Reshaping a minibinder against a Planctomycetota peptidase domain protein

The target was a peptidase S24/S26A/S26B/S26C domain-containing protein from Planctomycetota, with this sequence: MAAMKAGVMVPIINKVAAGYPTDFDDLDYPVGIADDYVRCPDLHDGNAFAVRVVGDSMEPKFCEGDIVVFSPAAEVHNGDDCFIRFSMPHETTFKRVFFEEGDKIHLQARNEKYPPKTVDGKRVNGIYRAVIKFEQL

The starting design was a 77-residue minibinder: QNEYFEFEFKTKDKKLFKKALNKVKKELKERFPKEINKILFLIRELPDGSNYMQLQYEKIPEEDAKEIEKIVDEIVQ

Predicted starting complex, target first:
């Protein structure tokens, strides 16, 4: 009788960099770190994961407390909002990305108070496009 | 049992979309102040360029959830 609500359950990896290893290169997420899930209808990526936004660097589009879903299967184009994983050292960030000559990647916050950075693409372990945002009042 | 409800609204008109979203947030905050923090506003851009919203809520009394759906439907219709 009761119909189940459709949607893929996507784990929220709250503290991605908080001392837990993450292996986004394998398109897996650390199952043991996820505390909560969000329901994402019509999302065709079993490796999708969500991150709760910290800070104001991606305002006004993304505010602290927002939950953003990233899809490793989605193509990344210049100007996309992306979760980026770096190797050596292992770091993560959420920024707009622009691909530049010489295998360089330009990382730009949406909040103009934050200066952009350019990183060597060889340091990049993964780039995942934001595809869904959840706001909570 | 608290189930998720899916109310969907989409448009290619970005101004209309923002206006509808803000009005929904305002009306629900005013009429259901105790339940508003249990509502997630899913926002995405669809492949065809449309702006899309969906409301999801759980642990909201069924009577309130039905009223919320009616109010939102009136705003976006």

The site consisted of the target's final strand and tail, V131 to L137, the neighboring stretch from Y37 to D42, and a few residues near its N terminus. The binder's second strand paired with that final strand through backbone hydrogen bonds, from binder F41 to target E135 and from binder I43 to target K133. All the structures and binding outcomes here were computed by a model, and none was measured. Each mutant was compared with the parent sequence, meaning the best design up to that point.

The first mutant, K29R/F41V/E58W, was predicted to bind far more loosely than the parent sequence. Of these binder residues, only F41 had made steady contact, pairing with target E135 and leaning against L137. The model could not place the mutant reliably, so the contacts did not reveal which swap was responsible.

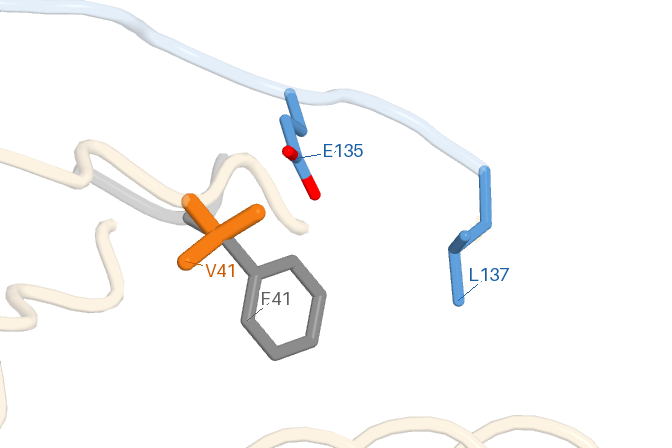
F41V near target E135 and L137, with the mutant laid onto the parent's pose, the old side chain gray, the new one orange and target residues blue. Throughout, dashed lines are the polar contacts of just the one model drawn; a bond that most other predictions lack is treated as absent in the text.

With E3L/K25Q/L42K, predicted engagement of the target waned sharply, and no dependable complex emerged. Binder L42 had nestled among target P41, I132 and F134, a nonpolar patch where a lysine's charge would be costly to bury. K25Q also removed the charge behind the binder's salt bridge to target E135. Either could have mattered.

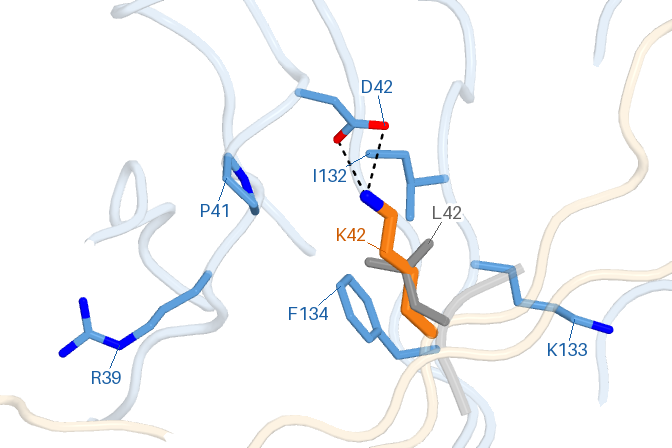
L42K among target P41, I132 and F134.

When F5E/R44M/Q56I was introduced, modelled binding declined steeply and the binder's position became uncertain. Binder R44 and Q56 had formed hydrogen bonds to the target backbone, at P41 and R39 respectively. Neither methionine nor isoleucine has a side chain that can donate such a bond, though their individual effects were not separated from that of F5E.

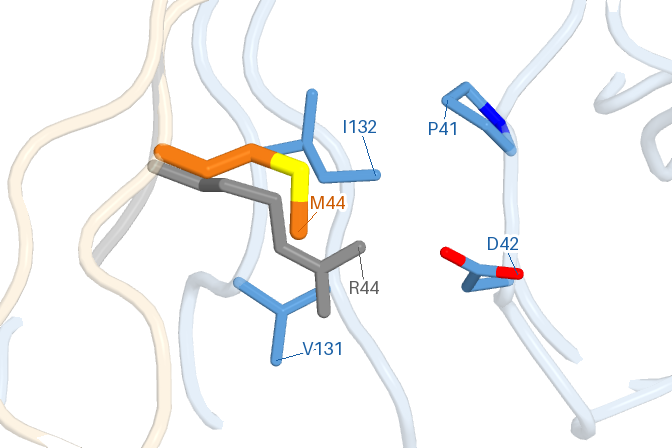
R44M beside target P41, D42 and I132.

Swapped into the parent sequence, F5L/N37Y/F41Y impaired predicted binding. The binder's new Y41 kept the backbone pairing with target E135 and lay against E135 and L137. Its Y37, however, lost the hydrogen bond that asparagine had made with target Q136, while L5 stayed clear of the target. Around target L137, binder K34 and I39 replaced K25 and I36 as neighbors, apparently without making up the loss.

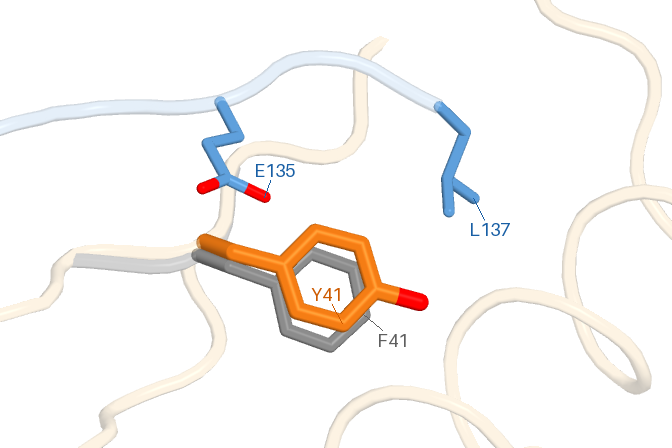
F41Y beside target E135 and L137.

L40Y/L42E/Y52D likely bound much less tightly, according to the model, which found no convincing arrangement for it. Binder L40 had rested on target F134 and Q136, and Y52 had only grazed target P41. Glutamate at binder position 42 again brought a charge to the nonpolar patch, a plausible cost, although the bulkier Y40 might also have fitted poorly.

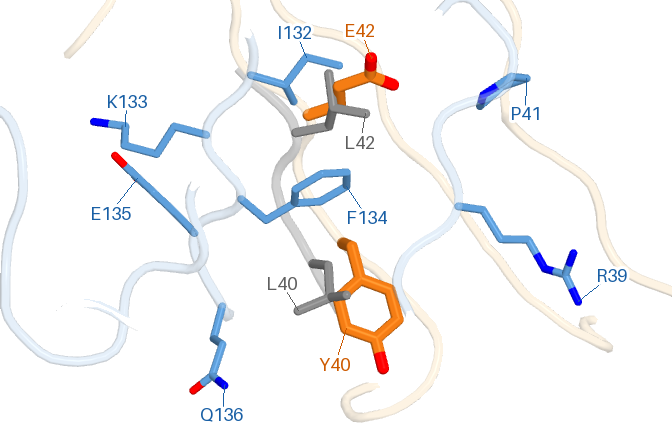
L42E and L40Y facing target P41, I132, F134 and Q136.

Computed engagement weakened with E3I/Y4F/F41W, and the binder shifted. Its W41 formed a backbone bond with target L137 in place of E135, and the bond from binder I43 to target K133 disappeared, as did the K25 salt bridge. Binder F4 left target K5 and R39, and I3 made no steady contact. Binder E6 gained a salt bridge to target R39, but the disturbed strand pairing may have outweighed it.

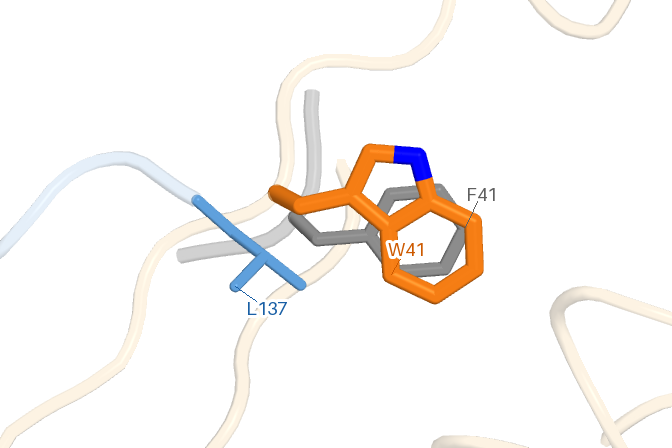
F41W beside target L137, with the old binder laid onto the new pose.

When F5I/N37G/R44E went in, predicted binding declined. Binder G37 kept the backbone hydrogen bond to target Q136, so that bond did not require asparagine, and I5 just brushed target A2. Binder E44 still touched target I132 but lost arginine's hydrogen bond to the P41 backbone. Its negative charge may also have suited nearby target D42 poorly. Added contacts around target L137 did not rescue the mutant.

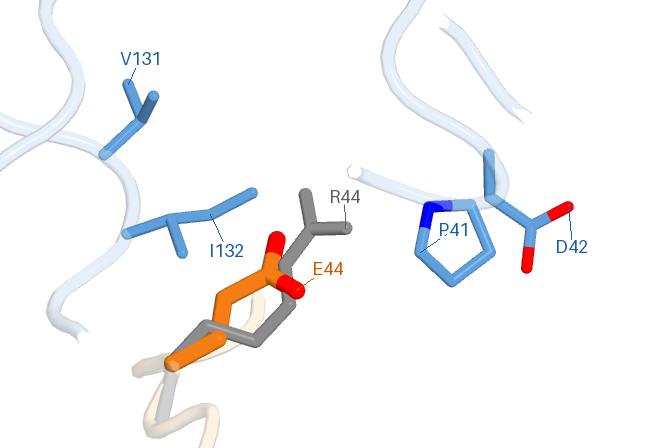
R44E near target P41, D42 and I132.

Placed in the parent sequence, K25D/L42V/Q54W severely impaired modelled binding and left no trustworthy pose. Aspartate at binder position 25 would face target E135 with a like charge. Valine kept position 42 nonpolar but shortened its reach, while tryptophan added bulk where binder Q54 had met target P41. Any of these could have contributed.

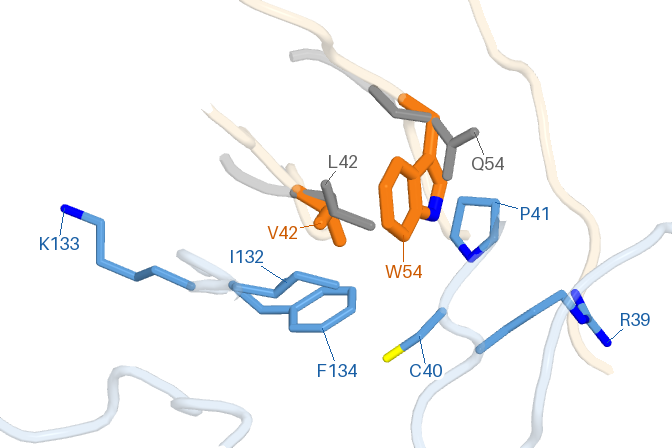
L42V and Q54W near target P41, I132 and F134, with the mutant laid onto the parent's pose.

E6D/I39W/L42K came out as a far looser binder in the prediction, again with no settled position. Binder E6 and I39 had touched the target only lightly. L42K had now accompanied a large drop with different sets of partners, which strengthened the suspicion that lysine did not suit the patch around target I132 and F134.

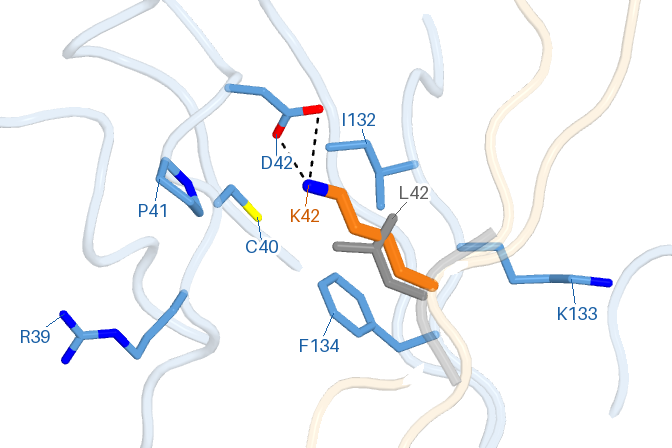
L42K against target P41, I132 and F134.

For E6N/L42F/R44Y, expected engagement fell away sharply, and the complex could not be modelled with confidence. Aromatic rings replaced both of the binder side chains that had met target I132. Phenylalanine is nonpolar, so size and shape may matter at position 42 as well as polarity, but the loss of R44 clouded that inference.

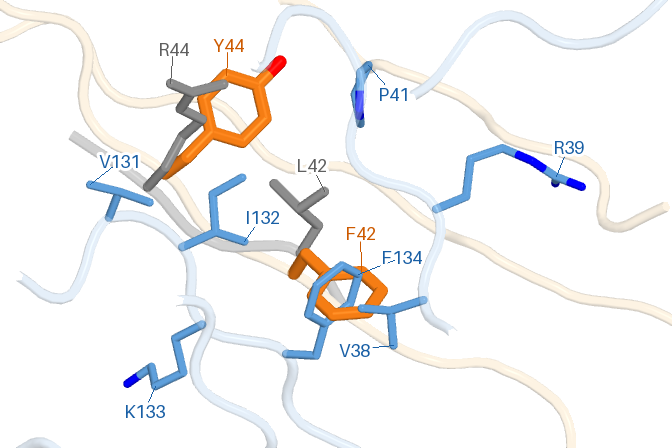
L42F and R44Y near target P41, I132 and F134, with the mutant laid onto the parent's pose.

When I36A/I43L/Q56S was introduced, computed binding dropped a long way and the pose moved. Binder A36 still touched target L137, but L43 lost the backbone bond to target K133, keeping only its contact with E135. Binder S56 no longer bonded to target R39, and R44 came away from target I132. This end of the paired strands seemed to have loosened, despite a new backbone bond from binder I39 to target L137 at the other.

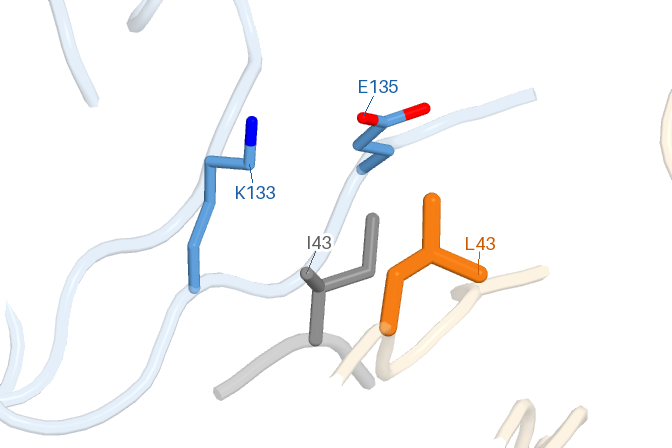
I43L beside target K133 and E135.

Swapped into the parent sequence, Y4E/I39M/R44D reduced predicted binding. Binder Y4 had lain against target K5 and R39, yet glutamate made no steady contact there, even with positive charges on offer. The short binder D44 lost the bond to target P41 and only skimmed V131 and I132. Binder M39 remained as peripheral as isoleucine had been, so the other swaps were the likelier causes.

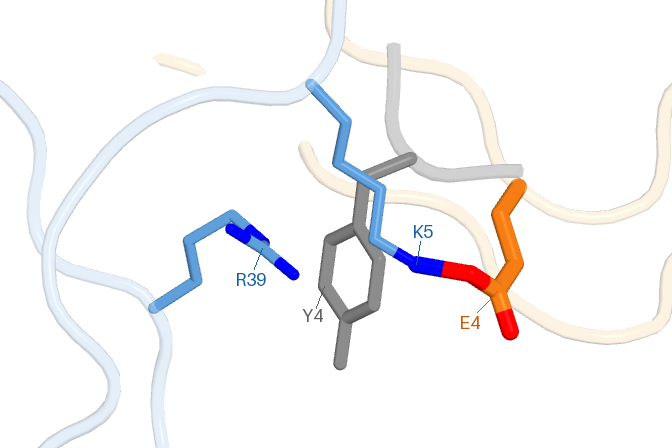
Y4E near target K5 and R39.

F5Y/K25V/I43F was modelled as much weaker than the parent sequence, with no reliable placement. Binder K25 and I43 had both met target E135. Valine could not preserve the salt bridge, and phenylalanine may have crowded the paired strands. Binder F5 had made no steady contact.

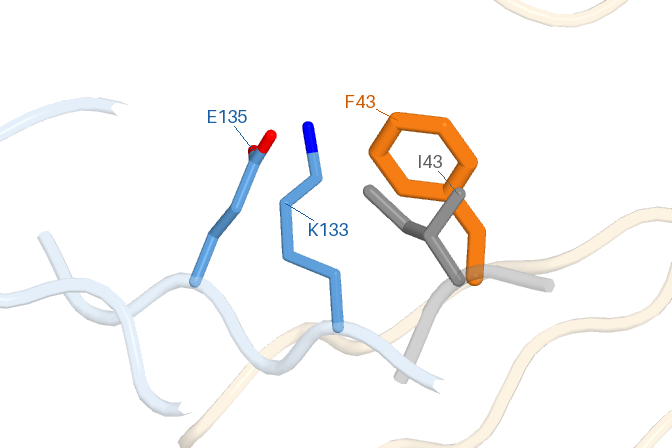
I43F beside target K133 and E135, with the mutant laid onto the parent's pose.

With Q1G/I36A/F41V, predicted engagement intensified, and this mutant became the parent sequence. Binder V41 kept the backbone bond to target E135 and the contact with L137, while A36 drew back from L137 and G1 made no steady contact. Binder L28 and K29 now closed against target L137, and I39 formed a backbone bond with it. Smaller side chains may have let the target's tail settle against the binder's helix, and valine suits a strand well. No swap was isolated, but F41V was evidently tolerable here, despite its presence in the first mutant.

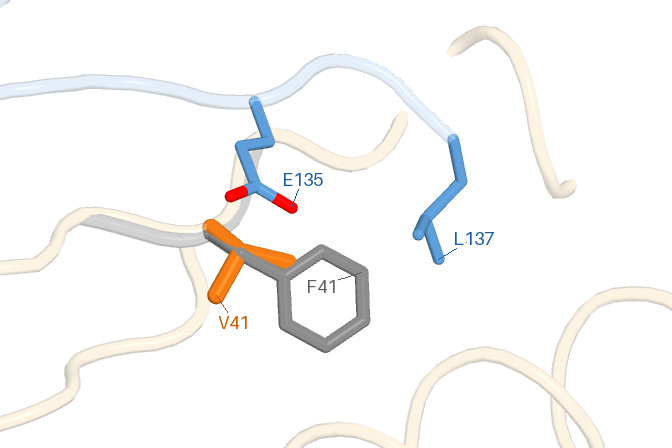
F41V beside target E135 and L137.

When N2S/I43L/Q56A was added to that new parent, modelled binding improved, and these swaps were carried forward too. The pose shifted. Binder A56 gave up glutamine's hydrogen bond to the backbone of target R39, but binder S2 and Y4 now both bonded to R39, and Y4 also lay against target P41. Binder I39 lost its backbone bond to target L137. This time binder L43 kept the pairing with target K133, so the earlier loss of that bond was not an inevitable effect of leucine. The smaller residue at 56 may have made room for the binder's N terminus, although serine there had brought no such gain in a different background.

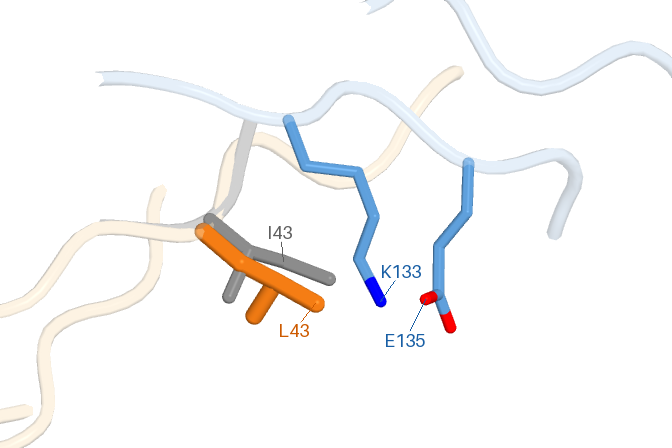
I43L alongside target K133 and E135.

Swapped into the updated parent sequence, E6V/L28I/K29M badly impaired predicted binding, leaving the pose unresolved. Binder E6 had been touching target A3, and L28 and K29 had cradled target L137. Isoleucine and methionine both offer nonpolar surface, so fit or helix stability may have been at issue, but the contacts could not settle it.

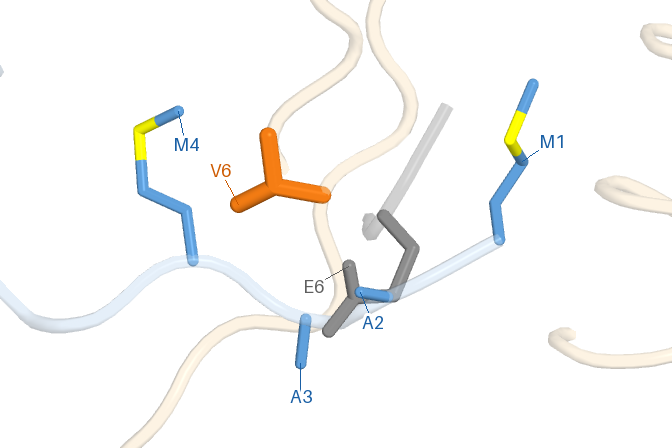
E6V near target A2, A3 and M4.

K29R/R44K/E58W was expected to bind far more loosely than the parent sequence, despite new contacts in a shifted pose. Binder R29 still touched target L137, W58 reached target I12 and D36, and K44 formed a salt bridge with target D42. However, K44 lost arginine's hydrogen bonds to the backbone of target P41 and D42 and its contact with I132, while binder Y4 left target R39 and P41. Positive charge alone may not replace arginine's broad hydrogen-bonding group. K29R and E58W had also both been in the first mutant, so they remained suspects.

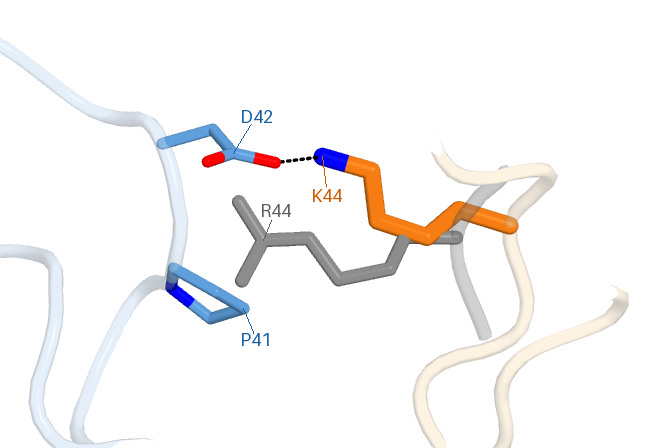
R44K beside target P41 and D42, with the old binder laid onto the new pose.

The best design overall therefore carried Q1G/N2S/I36A/F41V/I43L/Q56A. It was predicted to bind far better than the starting design, with a confidently modelled interface, and its sequence was: GSEYFEFEFKTKDKKLFKKALNKVKKELKERFPKEANKILVLLRELPDGSNYMQLAYEKIPEEDAKEIEKIVDEIVQ

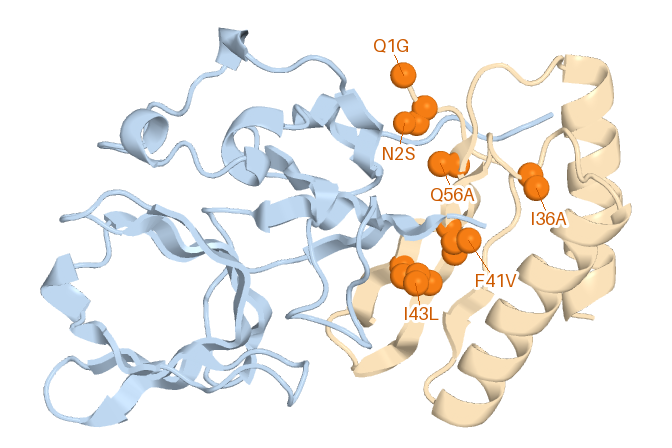
The whole final complex, with the target pale blue, the binder pale orange and the side chains that differ from the start as orange spheres.

What the predictions favored, bearing in mind that swaps always came in groups, was a binder strand paired with target K133 and E135. They favored modest aliphatic side chains there, valine at binder position 41 and leucine or isoleucine at 43, over new aromatic rings. Leucines at binder 40 and 42 covered target F134, with L42 also meeting I132. Every mutant that made position 42 charged, smaller or larger fared much worse.

Around that strand, the predictions favored keeping binder K25 for its salt bridge to target E135, L28 and K29 around target L137, and R44 for the backbone of target P41 and D42. Near target R39, they favored the hydrogen bonds of binder S2 and Y4, together with a small residue at 56. They argued against charge on the nonpolar patch, acidic residues at binder 25 or 44, and new peripheral contacts gained at the expense of the strand pairing or these anchors.